# Pairing with a strand edge beside a greasy helix

An exposed strand edge sets a binder two chemical tasks at once. The backbone at the edge wants hydrogen-bond partners, which another strand can supply. The side chains around it are mostly nonpolar and want to be covered by something of the right size that asks for no water. Here the two tasks lie side by side, because helices next to the strand present leucine, alanine, valine and phenylalanine, while a histidine in the strand adds one polar spot.

The target is an acetyltransferase from Streptomyces, and the sequence shown may be one domain of it. The binder is a minibinder of 80 residues. Every structure and every outcome below comes from computation, not from experiment.

Target sequence: MVGHIAVNSPQPEEEVARLWRETSGDDDSHIGVLARLFVAREARKASVGKLLMEAATAFARERHLRLVLEVLTKDAAAIRLYERLGWQRIGEAVHTFGGKQVDAVCFVAPA

Starting binder sequence: QSSEKPKLIIFQLGGRTIMFLMYGGEVDEEVLENALAGFSKERKEKIKNVFKKYKTAKEIVKELSKLFKGEKNFFAYAAN

The two are predicted to dock like this:
């Protein structure tokens, strides 16, 4: 096992799912929340991350789920990647971590 | 190793669908612990023991299916 990705059912506290429902009118049964990709340090190659994103996309398509994700605004490289893959910004979320405000961008997968 | 085809294990339990990418029987414990974040301590240990003991996607899927037999909305399978 060199990496993983998750597709989760939306949780009530998740801003990205709320933003997508408000934008699209989709209900939670058609929304998948992509959990952050994790790759082993020794296996860190662009191909592992790409394969995991492709697997999540194929899974969602079979289940008629629209994928959404959150990414920290400071992670410019990840944001450029998602935009290059055709993911679209749908809003922002703010998290409080250790008393500190951290901003996130919310994306939806291309149709 | 670079010529070896990866295997995916797709595992759903409790509203989560986790996709594990495997090359052969390799298991990185940090990756596995990260993937199982939010499961109970008992479930984490049972799942970890399956991945530690068994080395092929087929064996792992079989043992996960035994472990969670009868669980609502459980499934596990391997894909390419």
């Amino acid at each position: 096992m060199v990496g993983h990705i998750a597709v989760n059912s939306p949780q009530p506290e998740e801003e990205v799912a709320r933003l997508w429902r408000e934008t699209s009118g989709d209900d939670d049964s058609h929304i998948g929340v992509l959990a952050r990709l994790f790759v082993a340090r020794e296996a860190r190659k662009a191909s592992v991350g790409k394969l995991l994103m492709e697997a999540a996309t194929a899974f969602a398509r079979e289940r008629h789920l629209r994928l959404v994700l959150e990414v920290l605004t400071k992670d410019a490289a990840a944001i450029r990647l998602y935009e290059r893959l055709g993911w679209q910004r749908i809003g922002e979320a703010v998290h409080t971590f250790g008393g500190k405000q951290v901003d996130a961008v919310c994306f939806v997968a291309p149709a | 190793q670079s010529s070896e085809k990866p295997k995916l294990i797709i595992f759903q339990l409790g509203g989560r669908t986790i996709m594990f990418l495997m090359y052969g029987g390799e298991v990185d414990e940090e990756v596995l612990e990260n993937a199982l974040a939010g499961f109970s301590k008992e479930r984490k240990e049972k799942i970890k023991n399956v991945f530690k003991k068994y080395k092929t996607a087929k064996e792992i899927v079989k043992e996960l299916s035994k472990l969670f037999k009868g669980e609502k909305n459980f499934f596990a399978y391997a894909a390419n």

In the starting model, binder strand 2 pairs with the target strand through backbone hydrogen bonds from Thr17, Met19 and Leu21 to the target's Val7, Ile5, Val2 and Gly3. Binder helix 1 covers the target's Met1, His4 and Phe38. The binder's strand 1 and strand 3 reach the target's Phe59.

Each mutant below carries two mutations and is compared with the working design, meaning the best design so far. A mutant replaces the working design only if it is predicted to be better.

## The end of strand 2 and the loop beside Met1

Is the pair methionine 22 to lysine and glutamate 26 to arginine a gain-of-affinity substitution?

Result: No, predicted affinity is about unchanged, and the working design stays. Met22, near the end of binder strand 2, covers the target's Met1, and Lys22 largely gives up that contact. Residue 26, in the following loop, holds Met1 through a backbone hydrogen bond, which arginine keeps. Phe20 and Val31 of the binder both gain contact with the target's His4, which may offset the loss.

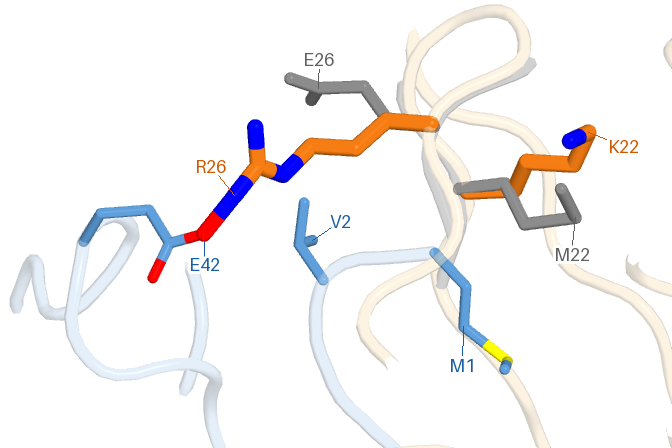
Close-up of methionine 22 to lysine and glutamate 26 to arginine, with the old side chains gray, the new ones orange, and the target's Met1, Val2 and Glu42 blue. In every panel, a dashed line is a polar contact in that particular model; the text follows the consensus of the predictions, so the two can differ.

I wonder if you could help me understand the effect of phenylalanine 20 to methionine, with glutamate 26 to alanine, on how well the binder recognises the target.

Result: Recognition is predicted to look essentially the same, so the working design stays. Phe20 in strand 2 rests against the target's Met1, and Met20 does so too. Ala26 keeps the backbone hydrogen bond to Met1. A likely reason for the small effect is that one large nonpolar side chain replaces another at position 20.

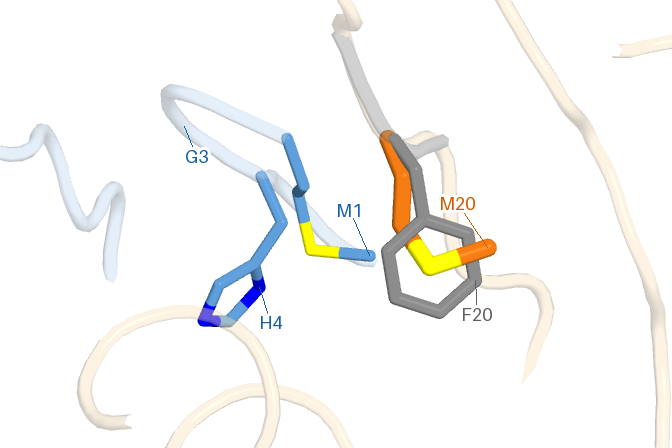
Close-up of phenylalanine 20 to methionine, with the target's Met1, Gly3 and His4.

## Where strand 2 meets the target's leucines

May I ask you to tell me whether the mutant with leucine 21 to threonine and aspartate 28 to phenylalanine binds the target less or more avidly than the working design?

Result: Less avidly, by prediction, and the working design stays. Leu21 in strand 2 covers the target's Val2, Val48, Leu51 and Leu52. Thr21 keeps the backbone pairing and adds a side-chain hydrogen bond to the backbone of Gly3, but touches only Leu52 of that nonpolar group. In the loop, Phe28 removes a negative charge near the target's Glu42 and gains contacts with Val2 and Glu42. The lost nonpolar cover at position 21 may explain the drop, though the two mutations are not separated.

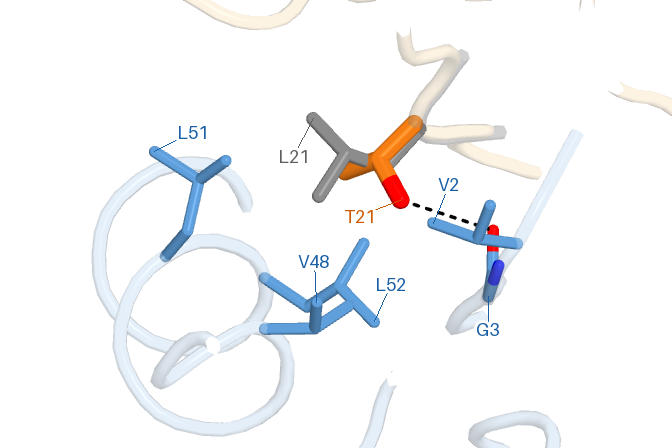
Close-up of leucine 21 to threonine, with the target's Val2, Gly3, Val48, Leu51 and Leu52.

Suppose tyrosine 23 to glutamate and glutamate 26 to serine were introduced into the binder. What would happen to its binding?

Result: Probably little change at all, according to the model, and the working design stays. Both residues sit in the loop after strand 2. Tyr23 lies against the target's Val2, and Glu23 still reaches it. Ser26 keeps the backbone bond to Met1. Leu21 loses its contact with Leu51, yet the predicted binding hardly moves.

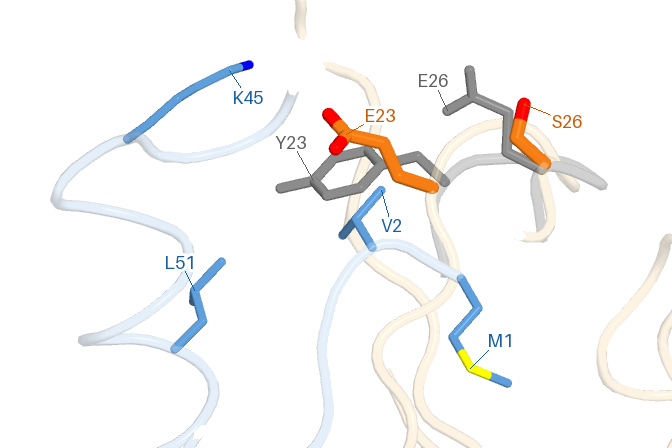
Close-up of tyrosine 23 to glutamate and glutamate 26 to serine, with the target's Met1, Val2, Lys45 and Leu51.

Is the pair isoleucine 10 to valine and leucine 21 to asparagine a gain-of-affinity substitution?

Result: No, it is predicted to reduce affinity, and the working design stays. Ile10 in strand 1 covers the target's Phe59, and the slightly smaller Val10 still does. Asn21 keeps the backbone pairing with Val2 and Gly3 but, of Leu21's four side-chain contacts, retains only Leu52. A polar amide in a nonpolar setting is a plausible cause, although valine 10 could contribute.

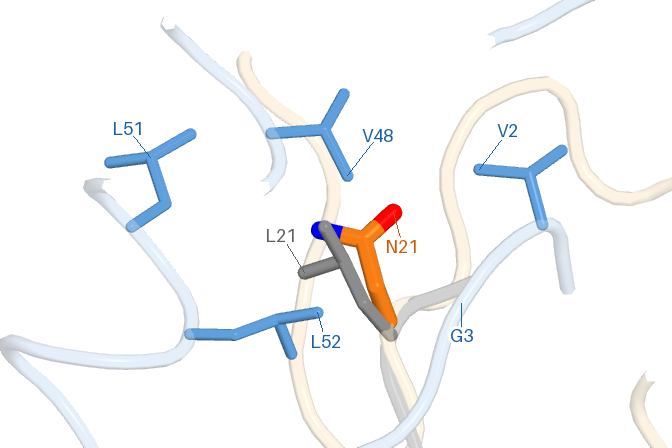
Close-up of leucine 21 to asparagine, with the target's Val2, Gly3, Val48, Leu51 and Leu52.

## The middle of strand 2 and its neighbour in strand 1

I wonder if you could help me understand the effect of methionine 19 to isoleucine, with glutamate 26 to lysine, on how well the binder recognises the target.

Result: Recognition is predicted to improve, and this mutant becomes the working design. Met19, in the middle of strand 2, pairs with the backbone of the target's Ile5 and covers Ile5, Val7, Ala55, Ala56 and Phe59. Ile19 keeps all of this except the contact with Val7. Lys26 keeps the backbone bond to Met1, while Gly15 loses its own to Ser9. The contacts do not explain the gain, and it cannot be assigned to either mutation.

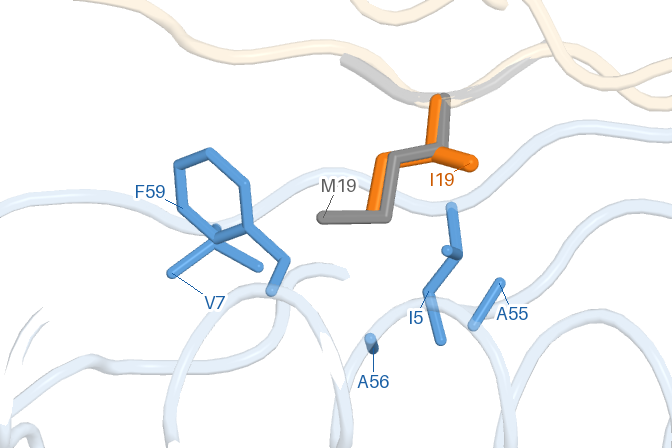
Close-up of methionine 19 to isoleucine, with the target's Ile5, Val7, Ala55, Ala56 and Phe59.

May I ask you to tell me whether the mutant with isoleucine 10 to tyrosine and leucine 21 to alanine binds the target less or more avidly than the working design?

Result: More avidly, by prediction, and it becomes the working design. Tyr10 still covers the target's Phe59, now with an aromatic ring, which may suit that neighbour. Ala21 keeps the backbone pairing but gives up Val2, Val48 and Leu51, holding only Leu52. Elsewhere, Gly15 regains its backbone bonding to Ser9, while Leu8 loses Ala55 and Asp28 loses Ala40. The gain belongs to the pair.

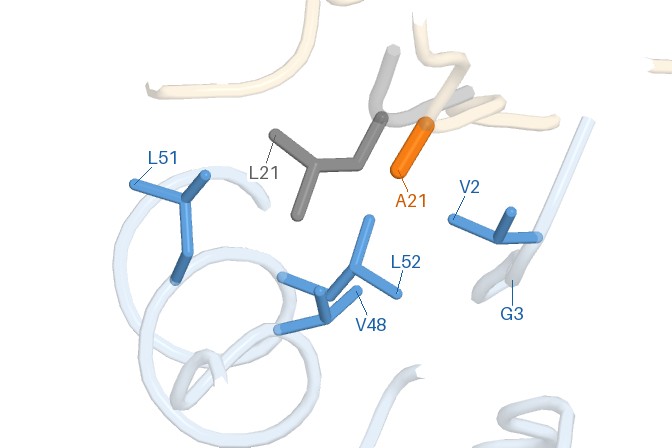
Close-up of leucine 21 to alanine, with the target's Val2, Gly3, Val48, Leu51 and Leu52.

## The rim: the loop by Arg36, Met1 and helix 1

Suppose glutamate 4 to leucine and alanine 37 to glutamate were introduced into the binder. What would happen to its binding?

Result: Probably little change at all, in the computed ranking, and the working design stays. Neither original residue has a steady contact with the target, and Leu4 finds none either. Glu37, in the loop after helix 1, forms a salt bridge with the target's Arg36. The charges are well matched, but a salt bridge at the surface often pays back much of its value in lost water contacts, which may be why so little changes.

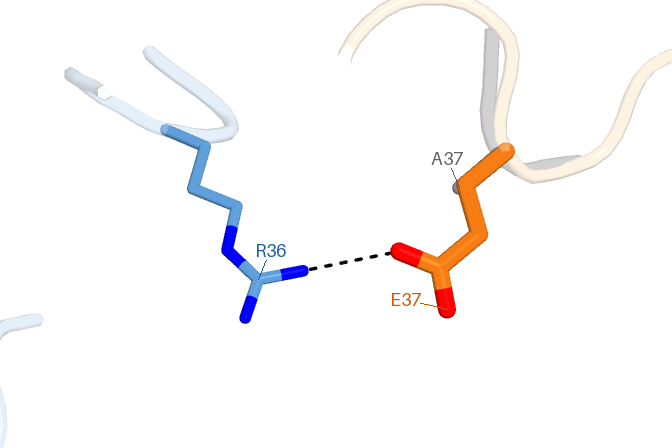
Close-up of alanine 37 to glutamate, with the target's Arg36.

Is the pair phenylalanine 20 to methionine and phenylalanine 51 to isoleucine a gain-of-affinity substitution?

Result: No, predicted affinity is about unchanged, and the working design stays. Phe20 in strand 2 and Phe51 in helix 2 both cover the target's Met1, and both replacements still do. Asp28 and Glu30 of the binder pick up contacts with Ala40 and Phe38. Met1 seems to accept nonpolar side chains of different shapes here.

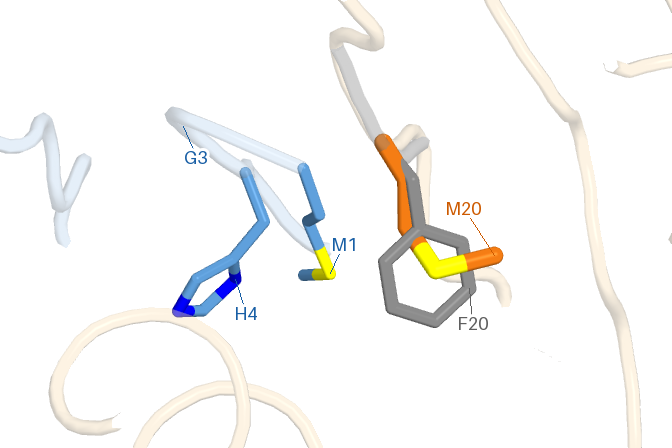
Close-up of phenylalanine 20 to methionine in this mutant, with the target's Met1, Gly3 and His4.

I wonder if you could help me understand the effect of valine 27 to methionine, with asparagine 34 to leucine, on how well the binder recognises the target.

Result: Recognition is predicted to look essentially the same, so the working design stays. Residue 27, in the loop before helix 1, only grazes the target's Met1 before and after. Asn34 in helix 1 makes a hydrogen bond to His4 and covers Phe38. Leu34 loses the hydrogen bond and keeps Phe38. Its nonpolar side chain may suit Phe38 well enough to make up for the lost bond.

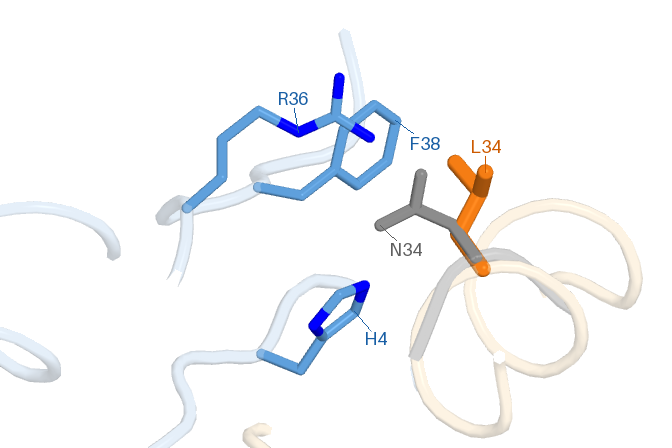
Close-up of asparagine 34 to leucine, with the target's His4, Arg36 and Phe38.

## Along strand 2 and strand 1

May I ask you to tell me whether the mutant with threonine 17 to leucine and lysine 26 to tyrosine binds the target less or more avidly than the working design?

Result: About equally avidly, by prediction, and the working design stays. Thr17 in strand 2 pairs with the backbone of the target's Val7 and covers Val7 and Phe59, and Leu17 does the same. Tyr26 keeps the backbone bond to Met1 and adds contact with Val2. Several small contacts appear elsewhere, but the ranking does not follow them.

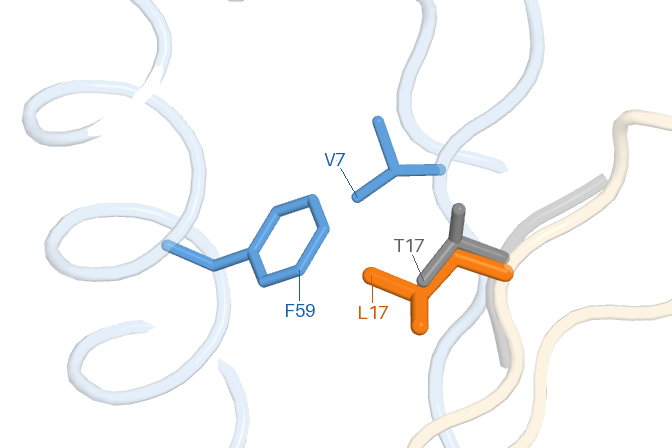
Close-up of threonine 17 to leucine, with the target's Val7 and Phe59.

Suppose isoleucine 19 to lysine and tyrosine 77 to valine were introduced into the binder. What would happen to its binding?

Result: It would probably weaken severely, as the model sees it, and the working design stays. Ile19 sits against the target's Ile5, Ala55 and Ala56, while Tyr77 in strand 3 merely brushes Phe59 and Arg63. With both changed, the model can no longer place the binder reliably, so there are no new contacts to read. A positive charge amid nonpolar side chains is the likelier cause, but the pair is not separated.

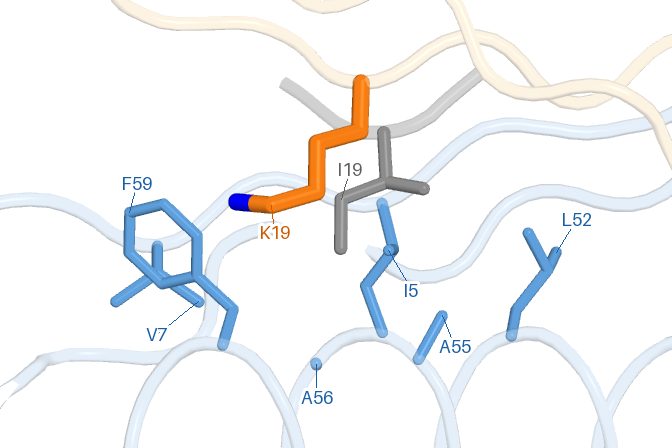
Close-up of isoleucine 19 to lysine, with the target's Ile5, Val7, Leu52, Ala55, Ala56 and Phe59.

Is the pair leucine 8 to lysine and isoleucine 18 to proline a gain-of-affinity substitution?

Result: No, it is predicted to reduce affinity greatly, and the working design stays. Leu8 in strand 1 lies lightly against the target's Leu51, Leu52 and Ala55, and Ile18 in strand 2 lies lightly against His4, Ile5 and Ala6. Again the modelled complex loses any dependable arrangement. Proline has no backbone NH to offer and tends to break strands, which may matter here, as may the charge at position 8.

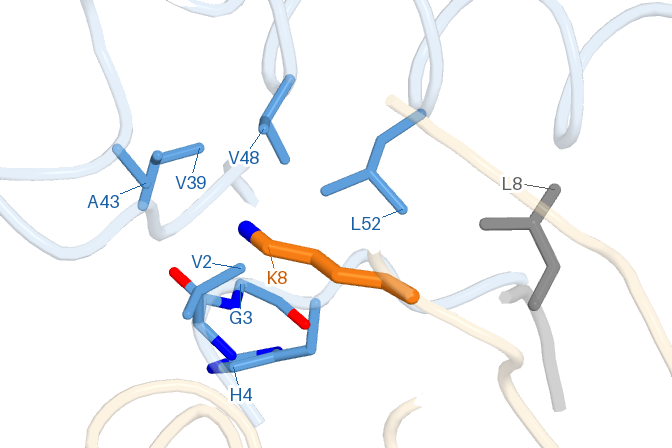
Close-up of leucine 8 to lysine, the variant laid onto the earlier design's pose, with the target's Val2, Gly3, His4, Val39, Ala43, Val48 and Leu52.

I wonder if you could help me understand the effect of phenylalanine 20 to tyrosine, with lysine 26 to arginine, on how well the binder recognises the target.

Result: Recognition is predicted to suffer, and the working design stays. Tyr20 still covers the target's Met1, and Arg26 keeps both the positive charge and the backbone bond to Met1. Glu30 even gains contact with Phe38. The listed contacts do not account for the loss; the hydroxyl that tyrosine brings near nonpolar Met1 is one possible cause.

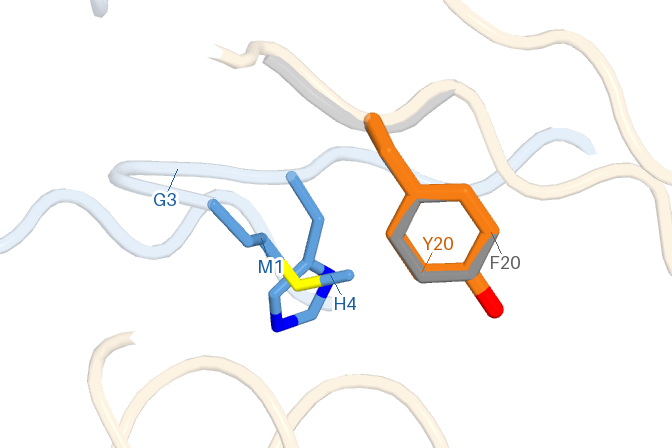
Close-up of phenylalanine 20 to tyrosine, with the target's Met1, Gly3 and His4.

May I ask you to tell me whether the mutant with phenylalanine 20 to methionine and leucine 32 to methionine binds the target less or more avidly than the working design?

Result: About equally avidly, by prediction, and the working design stays. Residue 20 in strand 2 and residue 32 in helix 1 both cover the target's Met1 before and after. Phe51 lets go of Met1, while Ile18, Asp28 and Glu30 gain contacts with His4, Ala40 and Phe38. Both changes swap one nonpolar side chain for another, which fits the flat result.

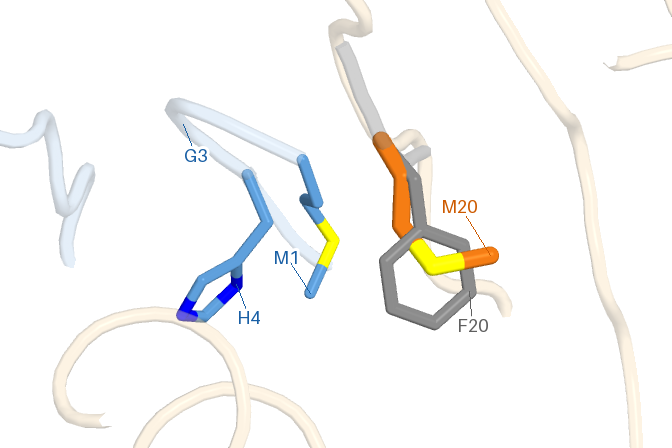
Close-up of phenylalanine 20 to methionine alongside the change at position 32, with the target's Met1, Gly3 and His4.

Suppose threonine 17 to methionine and lysine 26 to isoleucine were introduced into the binder. What would happen to its binding?

Result: Probably little change at all, on the computed evidence, and the working design stays. Met17 keeps the backbone pairing with the target's Val7 and the contacts with Val7 and Phe59. Ile26 keeps the backbone bond to Met1, which does not depend on the side chain. Gly15 loses its bonding to Ser9 and Phe51 its contact with Met1, while small contacts with His4, Ala40 and Phe38 appear.

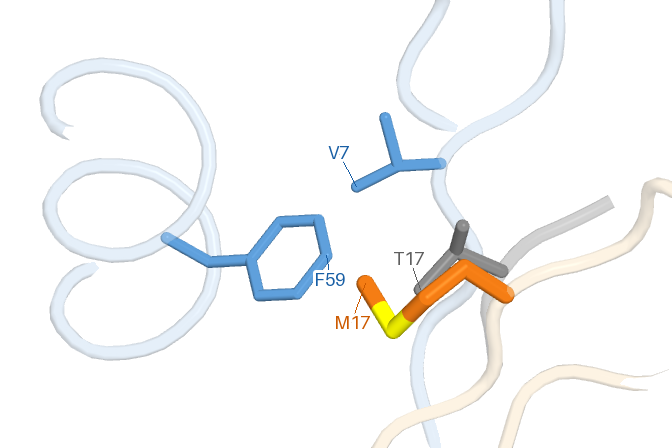
Close-up of threonine 17 to methionine, with the target's Val7 and Phe59.

Is the pair isoleucine 18 to serine and tyrosine 23 to isoleucine a gain-of-affinity substitution?

Result: Yes, affinity is predicted to improve, and this mutant becomes the working design. Ile18 only grazes the target's His4, Ile5 and Ala6. Ser18 makes a hydrogen bond to His4 and sits firmly against it, a polar partner for a polar residue, which may be part of the gain. Ile23 in the loop keeps Tyr23's contact with Val2. Since both change together, neither can claim the improvement.

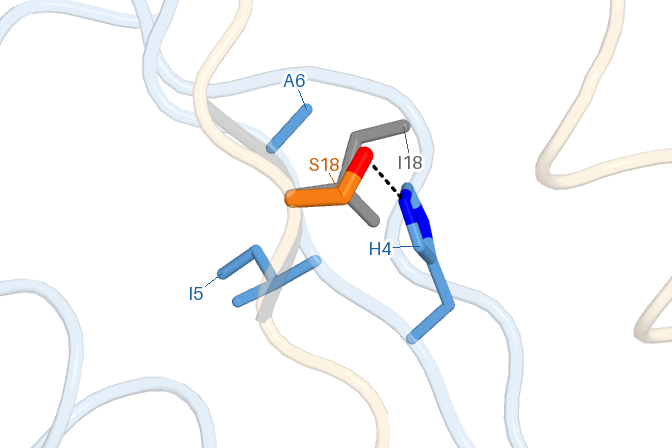
Close-up of isoleucine 18 to serine, with the target's His4, Ile5 and Ala6.

## Helix 1 and the strand ends near Phe59

I wonder if you could help me understand the effect of leucine 8 to tyrosine, with valine 31 to methionine, on how well the binder recognises the target.

Result: Recognition is predicted to look essentially the same, so the working design stays. Tyr8 makes firmer contact with the target's Leu52 and Ala55 than Leu8 does. Met31, in helix 1, keeps Val31's contacts with Met1, Gly3, Phe38, Val39 and Ala40 and adds Val2. Against this, Asp28 loses its backbone bond to Met1 and its contact with Ala40, which may cancel the gains.

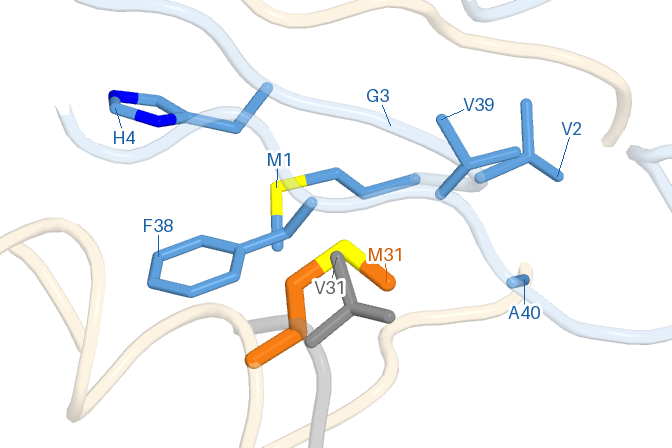
Close-up of valine 31 to methionine, with the target's Met1, Val2, Gly3, His4, Phe38, Val39 and Ala40.

May I ask you to tell me whether the mutant with threonine 17 to tryptophan and asparagine 34 to glutamate binds the target less or more avidly than the working design?

Result: Less avidly, by prediction, and the working design stays. Trp17 keeps the backbone pairing with the target's Val7 and the contact with Phe59, and Glu34 keeps the contact with Phe38. However, Phe75 in binder strand 3 loses its contact with Phe59. Tryptophan's bulk may crowd it out, though the charge at position 34 could also contribute.

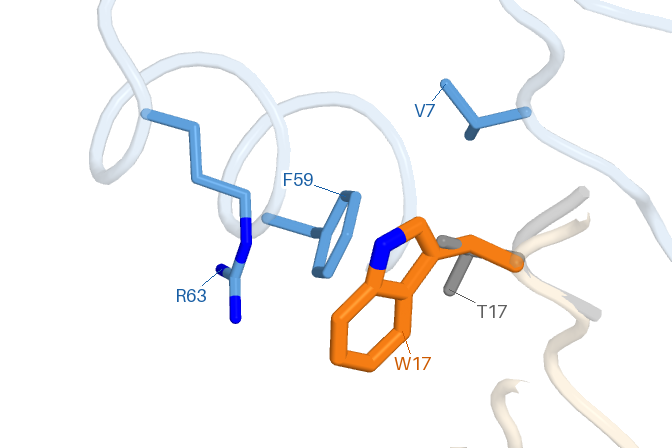
Close-up of threonine 17 to tryptophan, with the target's Val7, Phe59 and Arg63.

## The whole interface

The overall best is the mutant carrying serine 18 and isoleucine 23 on top of the earlier tyrosine 10, isoleucine 19, alanine 21 and lysine 26. It is predicted to be far better than the starting design, and its modelled interface is confident. Two blemishes remain: Arg16 lies near the target's Arg36, and Asp28 near Glu42, each a pair of like charges.

Final binder sequence: QSSEKPKLIYFQLGGRTSIFAMIGGKVDEEVLENALAGFSKERKEKIKNVFKKYKTAKEIVKELSKLFKGEKNFFAYAAN

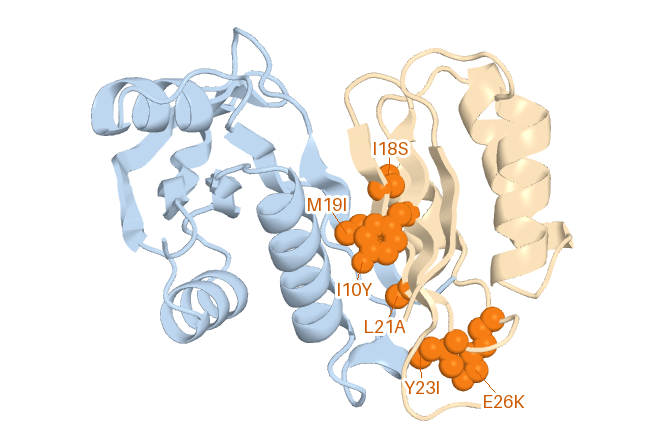
The whole final complex, target pale blue and binder pale orange, with the side chains that differ from the start as orange spheres.

## What this target wants from a binder

The predictions favor a binder whose strand 2 pairs with the target strand, with residues 17, 19 and 21 bonding to the backbone of Val7, Ile5, Val2 and Gly3. Position 19 calls for a nonpolar side chain against Ile5, Ala55 and Ala56. Isoleucine is part of an improvement there, while lysine is part of a collapse. Position 21 looks best small and nonpolar: alanine appears in a better mutant, threonine and asparagine in worse ones, always with a partner mutation.

At position 18, serine suits His4, and proline is best avoided. Position 10 can carry tyrosine against Phe59. Position 17 tolerates threonine, leucine or methionine, but tryptophan is a risk. Position 8 accepts leucine or tyrosine, and lysine there is suspect.

Around Met1, positions 20, 32 and 51 want nonpolar side chains, with phenylalanine and methionine interchangeable at position 20 and tyrosine doubtful. Position 26 works mainly through its backbone, so many side chains pass. Position 23 needs only to cover Val2, and position 31 does well with valine or methionine. At position 34, asparagine or leucine serves beside Phe38, while glutamate is doubtful. An added salt bridge to Arg36 brings no clear predicted benefit.

Most of these lessons come from paired mutations, so they are best treated as leads to be tested one change at a time.